# Substitutions in a minibinder against an IPExxxVDY family protein

The target was an IPExxxVDY family protein from Bacteroidota, or possibly one domain of it.

Target sequence: MAKKLFLEGDFFEGYYLLGIVCGQPDYRLTHFINQNCGLNLKKYKNFSPQQEAASGFSWFHYPDEKRRTQYYFMQNKNGEKVILASLRKFDYLLLIYGNAFKGFLEELLADLRKTPYVVAVFELDLNKLKMGALFIEKNELHALEQLGRQNI

Starting binder sequence: SEESETELIRRVLRAYEDAVKNDDDEDDEDEDEAYDRKVRRVMKALRKVVGVSDEISDIIEERFKKFRKYKLSGEVLTLQMVRLYYKLVSQ

Backbone model:
């Protein structure tokens, strides 16, 4: 019984993607998100999914070990460059991995929507996103690279 | 119990990287076979670190072989397979 349930899960199980509309700079928005949502997003090396972008996109990470939840917060737009072109209307993306129960995501959405200067927050369907799996892999690799440096 | 998920991922990554360094290249292997071998190598590394049961090992390997089309790197496979391991043993 349990074996079949885990074998039937798709690649996106446990991943959630939020699109955020907010005109504030990344450091201001993350400050307010941390206060209002009880997170500890910290700035890491800029995210360069195309590998050629010298500037990349600002990227923040919070590994909540107690809840076994990972948060990846990033710019979606930097000048004319966009991480996920189909989502160009969103200024920021929040990728989440964890064992989210239904109430968790609803609470997070509510807290984000109450965050100062946040205009809108939408849950996005990773299954319908053309580059969803690649986006996840690039974020996980970027996070692991930060982990490896600390552990030399 | 005291080891965090992050710490376990680090240990399994090290074991995986050591295994890859010591293995011969198989230049003629097709992409699907190479991916499946990568999954097995990651699973071997996980078993070396935490002593995973055969039942749990089979569940994890079968799941990640279904994800062959995503061509996951060994690093991401390690991270995601450790996460599944934690989920399975916490039940």
């Amino acid at each position: 019984m349990a074996k079949k349930l885990f074998l039937e899960g798709d690649f996106f199980e446990g991943y959630y993607l939020l699109g955020i509309v907010c005109g504030q700079p990344d450091y201001r928005l993350t400050h307010f998100i941390n206060q209002n949502c009880g997170l500890n997003l910290k700035k890491y090396k800029n995210f360069s999914p195309q590998q050629e972008a010298a500037s990349g996109f600002s990227w923040f990470h919070y590994p909540d070990e107690k809840r076994r939840t990972q948060y990846y917060f990033m710019q979606n737009k930097n000048g004319e460059k966009v991480i996920l072109a189909s989502l160009r209307k969103f200024d920021y993306l929040l990728l989440i991995y964890g064992n989210a129960f239904k109430g968790f995501l609803e609470e997070l959405l509510a807290d984000l929507r109450k965050t100062p200067y946040v205009v809108a927050v939408f849950e996005l369907d990773l299954n319908k996103l053309k580059m969803g799996a690649l986006f996840i892999e690039k974020n996980e690799l970027h996070a692991l690279e930060q982990l490896g440096r600390q552990n030399i | 119990s005291e080891e965090s998920e992050t710490e376990l991922i680090r240990r399994v990554l090290r074991a995986y990287e050591d295994a890859v360094k010591n293995d011969d290249d198989e230049d003629d292997e097709d992409e699907d076979e190479a991916y499946d071998r990568k999954v097995r190598r990651v699973m071997k590394a996980l078993r070396k670190v935490v002593g995973v049961s055969d039942e749990i090992s089979d569940i994890i390997e079968e799941r990640f072989k279904k994800f062959r089309k995503y061509k996951l790197s060994g690093e991401v496979l390690t991270l995601q397979m450790v996460r599944l391991y934690y989920k399975l043993v916490s039940q």

Every structure and effect described here came from comparing computed models of the complex, and none was measured.

## Design 1: p.Arg10Leu and p.Leu72Phe

Binder Arg10, in helix 1, only grazed target Leu147 and Asn151. Leu72, in the binder loop before helix 4, packed against target Phe11 and Glu137.

Together the substitutions were predicted to weaken binding. Leu10 remained marginal, while Phe72 kept the leucine's partners and also reached target Ala133. The contacts did not explain the loss, although the ring may have been too bulky for the site. The parent sequence was kept.

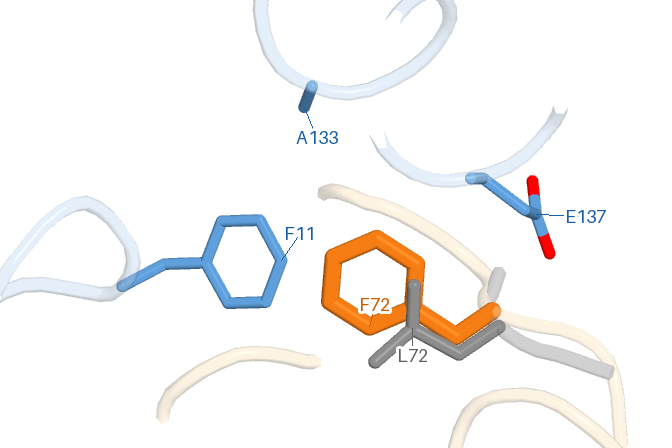
The p.Leu72Phe substitution beside target Phe11, Ala133 and Glu137, with the old side chain gray, the new one orange and target residues blue. These views use one predicted model apiece and draw its polar contacts as dashes; a bond that most other predictions lack is treated as absent in the text.

## Design 2: p.Leu79Phe and p.Arg83Glu

Both positions lay in binder helix 4. Leu79 packed against target Glu140 and Leu144. Arg83 hydrogen-bonded to target Tyr15 and Tyr72, rested on Tyr97 and formed a salt bridge with Glu140.

The result was a large predicted loss, and the design was discarded. The binder could not be placed reliably, so its new contacts were unknown. Charge reversal opposite target Glu140 was a plausible cause, but crowding by Phe79 could not be excluded.

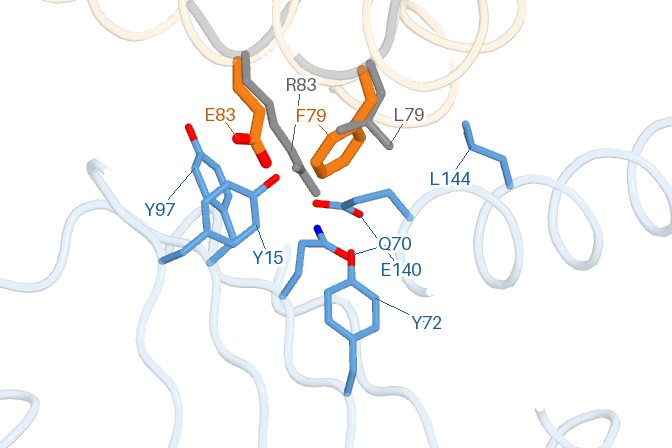
The p.Arg83Glu and p.Leu79Phe substitutions, overlaid on the earlier design's pose, with target Tyr15, Gln70, Tyr72, Tyr97, Glu140 and Leu144.

## Design 3: p.Asp58Glu and p.Leu72Phe

Asp58, in binder helix 3, had no consistent partner on the target. Binder Leu72 lay against target Phe11 and Glu137.

Predicted affinity fell sharply, so the parent sequence stood. Glu58 gained a salt bridge to target Lys3 and Phe72 preserved the existing packing, neither of which accounted for the fall. Because Phe72 also appeared in design 1, suspicion rested on it, though it was never tested alone.

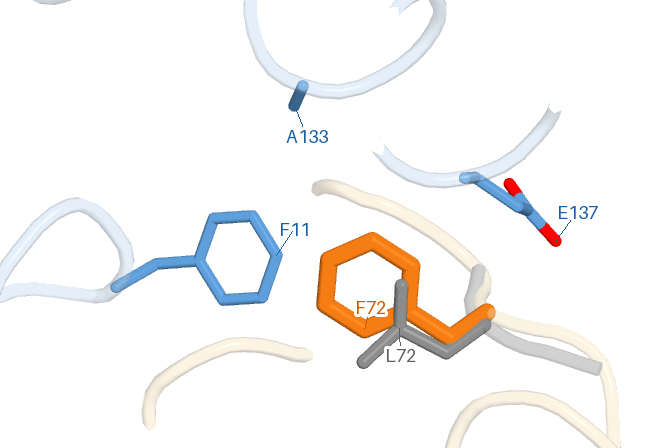
The p.Leu72Phe substitution with target Phe11, Ala133 and Glu137.

## Design 4: p.Ser73Ala and p.Gln80Asn

The backbone of binder loop residue Ser73 hydrogen-bonded to target Glu137. Gln80, in helix 4, hydrogen-bonded to target Tyr15.

The modelled interaction became much weaker, and neither substitution was retained. Both hydrogen bonds nevertheless survived, and Ala73 added packing against target Leu141. Asparagine is one methylene shorter than glutamine and may have reached the tyrosine with poorer geometry, but the contacts themselves showed no cause.

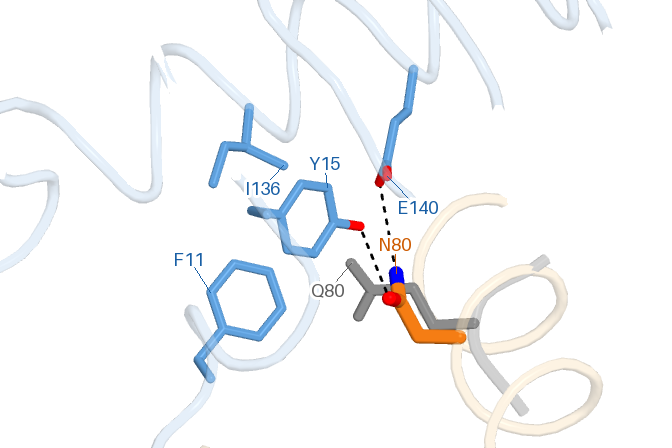
The p.Gln80Asn substitution with target Phe11, Tyr15, Ile136 and Glu140.

## Design 5: p.Ile59Val and p.Val76Phe

Ile59, in binder helix 3, packed against target Lys3. Val76, in helix 4, contacted target Glu137 and Leu141.

This pair was predicted to be beneficial and became the parent sequence. Val59 touched target Leu7 as well as Lys3. Phe76 lay among target Phe11, Ile136, Glu137 and Glu140, bridging the target's N-terminal loop and a helix. Burial of this nonpolar surface may have outweighed the loss of the binder's Thr6 hydrogen bond to target Glu65 and its Leu79 packing on target Leu144. The share due to each substitution was unresolved.

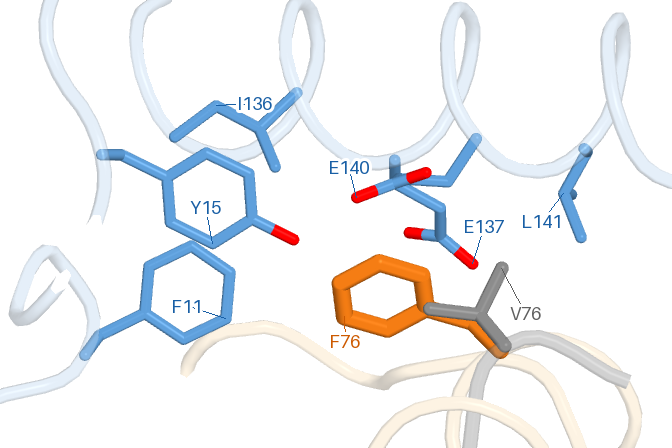
The p.Val76Phe substitution with target Phe11, Tyr15, Ile136, Glu137, Glu140 and Leu141.

## Design 6: p.Phe76Asn and p.Lys87Val

Binder Phe76 occupied the site lined by target Phe11, Ile136, Glu137 and Glu140. Farther along helix 4, Lys87 packed on target Phe6 and hydrogen-bonded to Tyr97.

A predicted loss followed, leaving the parent sequence unchanged. Asn76 hydrogen-bonded to target Glu137 but gave up the ring's other partners. Val87 packed on target Phe6 and Asn99 without a hydrogen bond, and binder Arg63 lost its salt bridge to target Glu13. A small polar amide probably suited position 76 poorly, although removing the lysine could also have mattered.

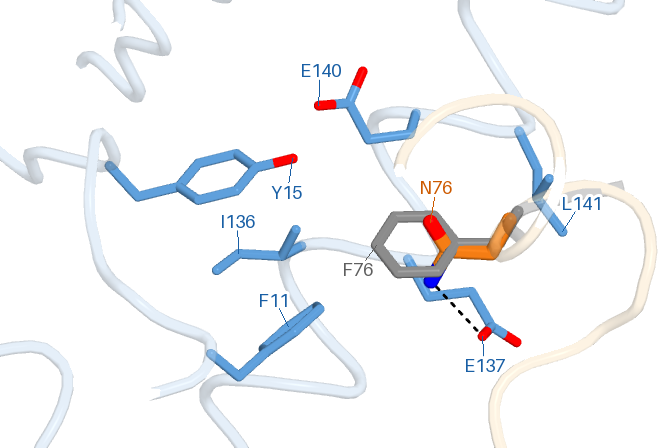
The p.Phe76Asn substitution with target Phe11, Tyr15, Ile136, Glu137, Glu140 and Leu141.

## Design 7: p.Ile56Glu and p.Leu72Val

Ile56, in binder helix 3, made no lasting contact with the target. In this parent sequence, binder Leu72 packed only against target Phe11.

Predicted affinity rose, and both substitutions were carried forward. Glu56 stayed clear of the target, whereas Val72 contacted both Phe11 and Glu137. Binder Glu62 and Arg63 lost some contacts with the target's N-terminal loop. A compact side chain may have fitted position 72 better, consistent with the predicted losses in both Phe72 designs, but an indirect effect of Glu56 remained possible.

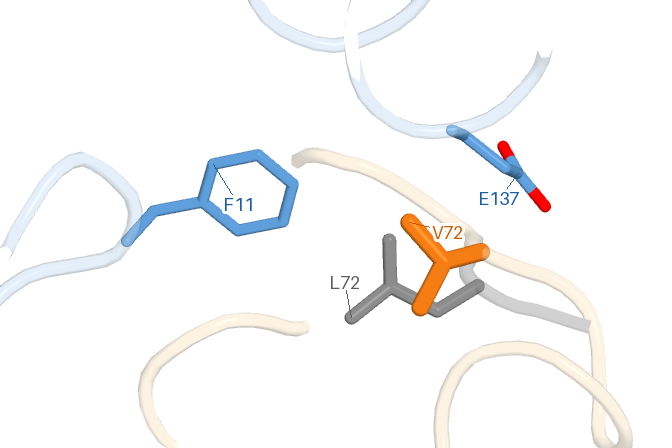
The p.Leu72Val substitution with target Phe11 and Glu137.

## Design 8: p.Val72Thr and p.Phe76Val

Binder Val72 and Phe76 both packed against target Phe11 and Glu137, with the ring also reaching Ile136 and Glu140.

The combination was predicted to be neutral and was not adopted. Thr72 only brushed its partners, and Val76 packed on target Glu137, Glu140 and Leu141. Elsewhere, binder Glu55 gained contact with target Leu5. An aromatic ring was evidently not essential at position 76, since a smaller nonpolar residue sufficed in this background.

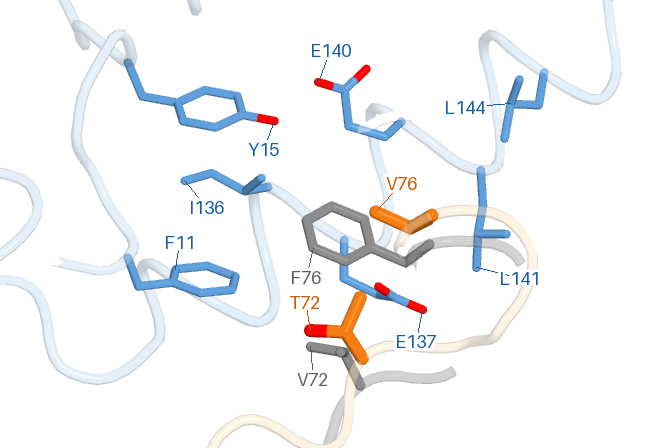
The p.Phe76Val and p.Val72Thr substitutions with target Phe11, Tyr15, Ile136, Glu137, Glu140, Leu141 and Leu144.

## Design 9: p.Arg83Met and p.Lys87Thr

Binder Arg83 hydrogen-bonded to target Tyr15, packed on Tyr97 and paired with Glu140. Binder Lys87 now donated a hydrogen bond to target Asn99.

These substitutions were predicted to be deleterious and were dropped. Met83 retained only the packing on target Tyr97, while Thr87 contacted target Phe6 and hydrogen-bonded to Arg68. Methionine resembles arginine's aliphatic stem but lacks its charged tip, which offered a likely explanation. Binder Arg63 also traded its salt bridge for backbone hydrogen bonds, so the cause was not isolated.

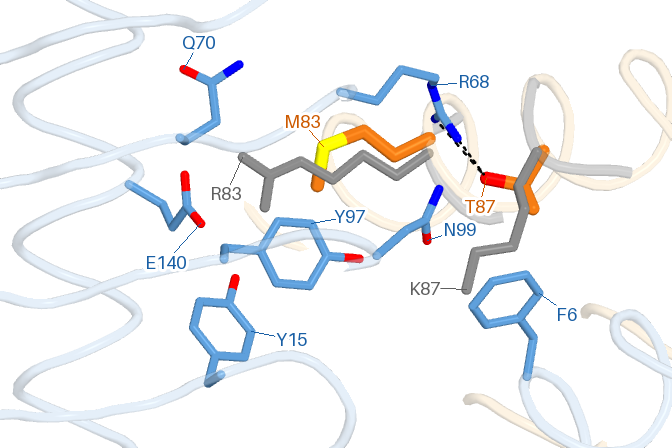
The p.Arg83Met and p.Lys87Thr substitutions with target Phe6, Tyr15, Arg68, Gln70, Tyr97, Asn99 and Glu140.

## Design 10: p.Arg63Lys and p.Phe67Tyr

In binder helix 3, Arg63 hydrogen-bonded to the backbone of target Glu8 and formed a salt bridge with Glu13. Phe67 packed against target Asp10 and Phe11.

Predicted affinity hardly moved, and the parent sequence remained. Lys63 merely skimmed target Leu7, Glu8 and Gly9. Tyr67 kept the ring's packing and added a hydrogen bond to the backbone of target Asp10. The changes may have offset each other, or both may have mattered little.

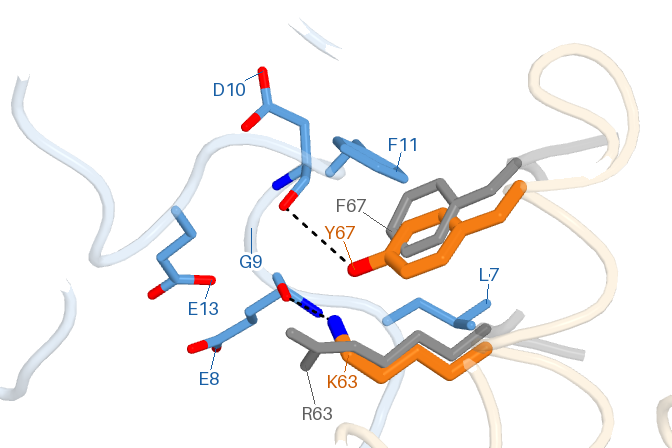
The p.Phe67Tyr and p.Arg63Lys substitutions with target Leu7, Glu8, Gly9, Asp10, Phe11 and Glu13.

## Design 11: p.Val59Thr and p.Phe76Lys

Binder Val59 rested on target Leu7, and binder Phe76 sat among target Phe11, Ile136, Glu137 and Glu140.

The pair was predicted to weaken binding greatly and was set aside. Thr59 packed on target Phe6 instead. Lys76 formed a salt bridge with target Glu140 and a hydrogen bond to Tyr15, but no longer packed on Phe11 or Ile136. Stripping water from a charged amine is costly, and the new bonds may not have repaid that cost. This agreed with the Asn76 result, though Thr59 may have contributed.

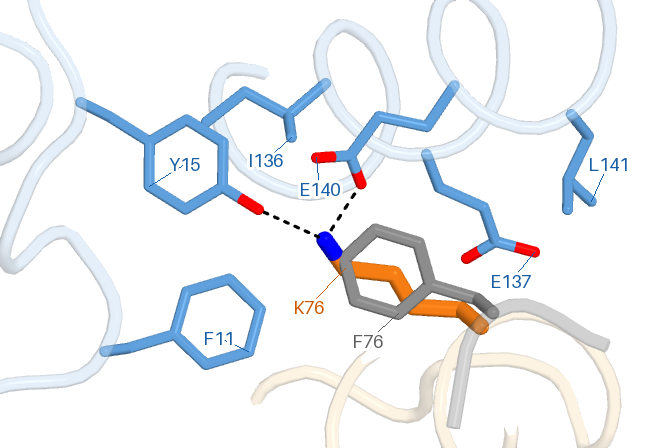
The p.Phe76Lys substitution with target Phe11, Tyr15, Ile136, Glu137, Glu140 and Leu141.

## Design 12: p.Phe67Tyr and p.Arg83Leu

Binder Phe67 lay against target Asp10 and Phe11, while binder Arg83 engaged target Tyr15, Tyr97 and Glu140.

A large predicted loss ruled out this design. Tyr67 kept its packing and hydrogen-bonded to the target backbone at Gly9, Asp10 and Phe11. Leu83 packed on target Tyr97 but could form neither the hydrogen bond nor the salt bridge. Since Tyr67 had been tolerated in design 10, removal of the arginine was the likelier cause, in line with designs 2 and 9.

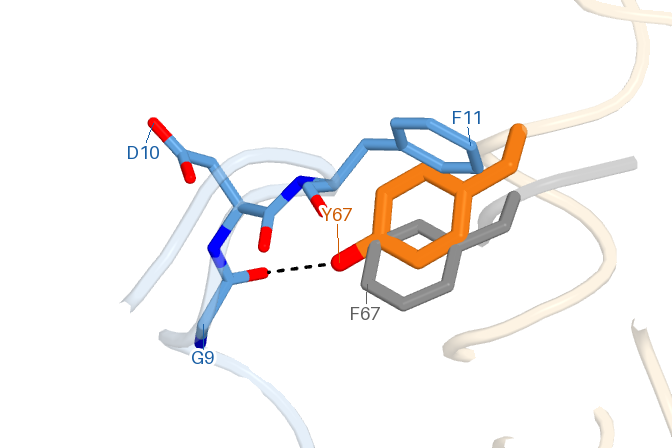
The p.Phe67Tyr substitution with target Gly9, Asp10 and Phe11.

## Design 13: p.Ser73Met and p.Ser90Ile

Binder Ser73 now hydrogen-bonded to target Glu137 through both backbone and side chain. Ser90, at the end of helix 4, scarcely reached target Arg68.

The modelled interaction was about as strong as before, so the parent sequence was retained. Met73 kept the backbone bond and packed on target Leu141, and Ile90 stayed peripheral. The serine hydroxyl thus seemed dispensable, which pointed tentatively to Asn80 as the liability in design 4.

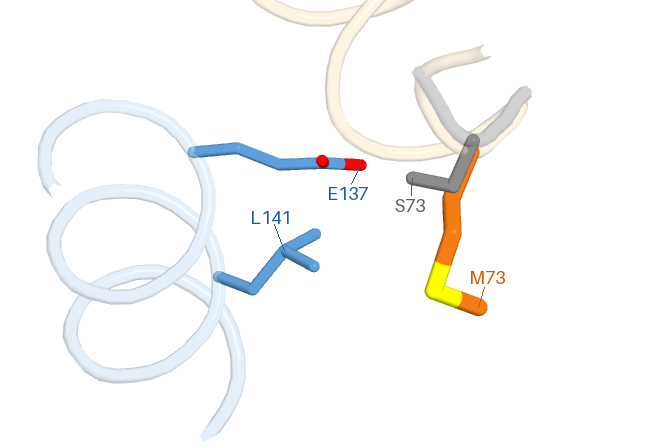
The p.Ser73Met substitution with target Glu137 and Leu141.

## Design 14: p.Val50Lys and p.Arg63Lys

Val50, in a binder loop, had no regular target contact. Binder Arg63 engaged target Glu13 and the backbone of Glu8.

There was no clear predicted gain or loss, and neither substitution was kept. Lys50 also made no steady contact. Here Lys63 preserved the salt bridge and hydrogen-bonded to the backbone of target Phe6 and Gly9. Taken with design 10, this suggested that either basic residue could serve beside this acidic loop.

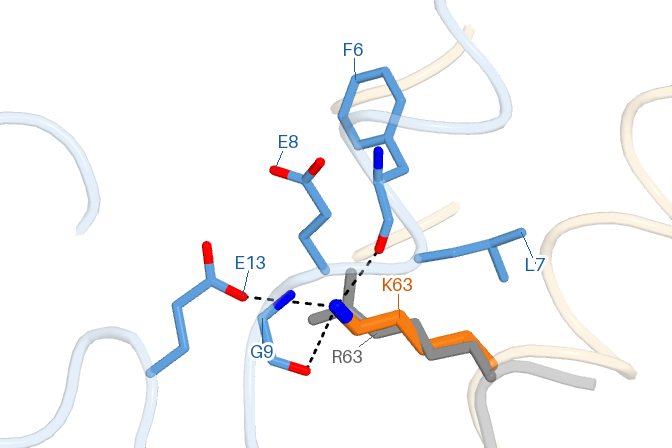
The p.Arg63Lys substitution with target Phe6, Leu7, Glu8, Gly9 and Glu13.

## Design 15: p.Glu56Ile and p.Ile60Leu

Neither Glu56 nor Ile60, both in binder helix 3, touched the target consistently.

The substitutions were predicted to be neutral, and the parent sequence stayed in place. The new side chains likewise lacked steady partners. Restoring Ile56 without apparent cost suggested that the predicted gain in design 7 owed more to Val72, although the accompanying Leu60 left some doubt.

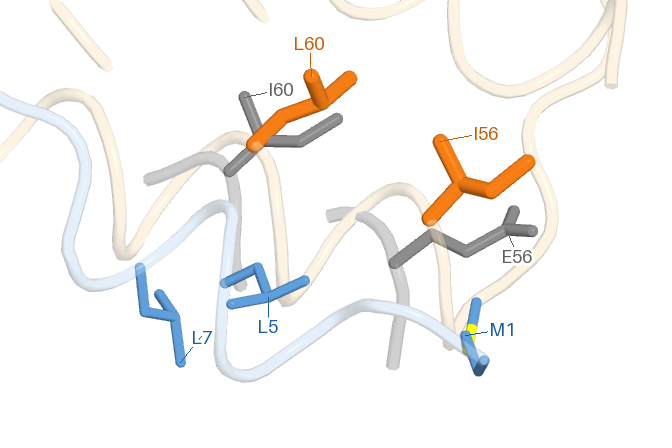
The p.Glu56Ile and p.Ile60Leu substitutions with target Met1, Leu5 and Leu7.

## Design 16: p.Leu84Phe and p.Ser90Tyr

In binder helix 4, Leu84 made glancing contact with target Leu7, as did Ser90 with target Arg68.

Predicted affinity stayed level, and the design was not carried forward. Phe84 packed against target Phe6, while Tyr90 still hardly met Arg68. Binder Arg63 and Lys66 gained hydrogen bonds to the target backbone. Packing on the target's N-terminal loop varied between models, so an added contact there may have been worth little.

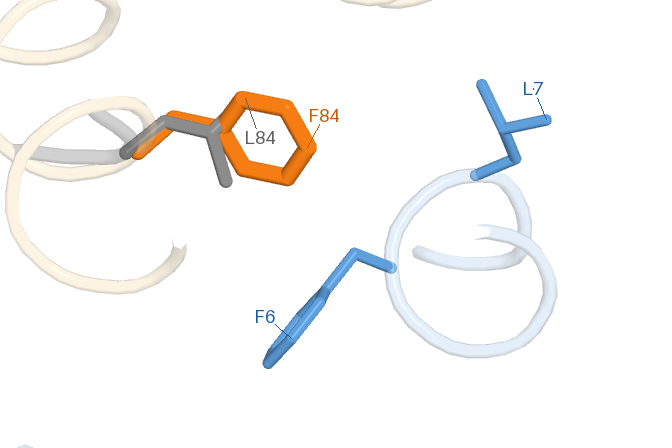
The p.Leu84Phe substitution with target Phe6 and Leu7.

## Design 17: p.Glu75Met and p.Gln91Asp

Glu75, in binder helix 4, lightly touched target Leu141 and Leu144. The binder's C-terminal Gln91 grazed target Arg68.

The modelled interaction was essentially unchanged, so the parent sequence was kept. Met75 remained at the fringe of the same leucines, and Asp91 formed no stable pair with the arginine. Both positions were probably too peripheral for complementary chemistry to help.

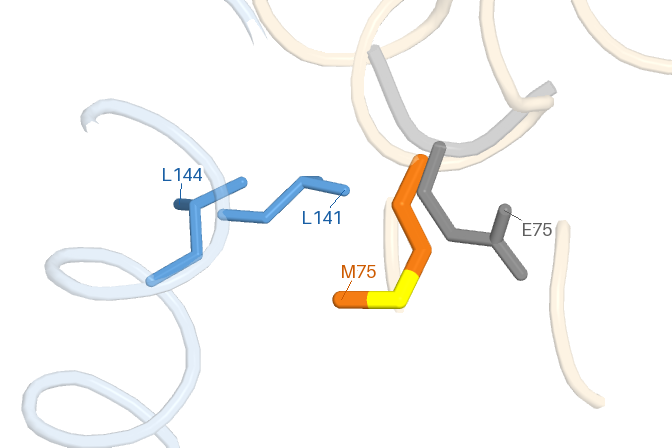
The p.Glu75Met substitution with target Leu141 and Leu144.

## What the predictions favored

Design 7 was the best overall, carrying p.Ile56Glu, p.Ile59Val, p.Leu72Val and p.Val76Phe. Its interface was modelled with confidence, and it was predicted to bind more strongly than the starting binder.

Final binder sequence: SEESETELIRRVLRAYEDAVKNDDDEDDEDEDEAYDRKVRRVMKALRKVVGVSDEESDVIEERFKKFRKYKVSGEFLTLQMVRLYYKLVSQ

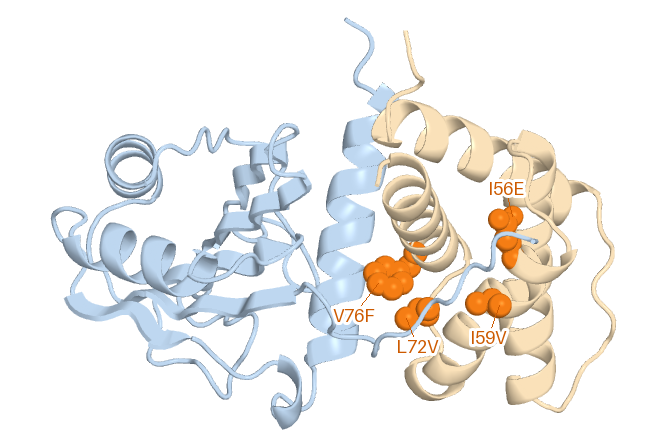
The final complex, with the target pale blue, the binder pale orange and side chains that differ from the start as orange spheres.

The predictions favored a binder that combined nonpolar packing around target Phe11 with polar contacts around target Tyr15 and Glu140. Binder position 76 suited a nonpolar residue, phenylalanine or valine, and position 72 a compact one such as valine. An aromatic ring at 67, together with binder Tyr70, covered more of target Phe11, while binder Leu79 lay against target Glu140 and Leu144.

Among the polar residues, binder Arg83 had the strongest support: it linked target Tyr15, Tyr97 and Glu140, and every design replacing it showed a predicted loss. The case for keeping binder Gln80 and Lys87 was more tentative. Position 63 accepted arginine or lysine, and binder residue 73 gripped target Glu137 through its backbone. Changes at binder positions 50, 56, 60, 75, 84, 90 and 91 appeared to offer little.

Although every substitution was tested with a partner, the predictions argued for avoiding phenylalanine at binder position 72, polar or charged residues at 76, a shortened amide at 80, and neutral or acidic residues at 83.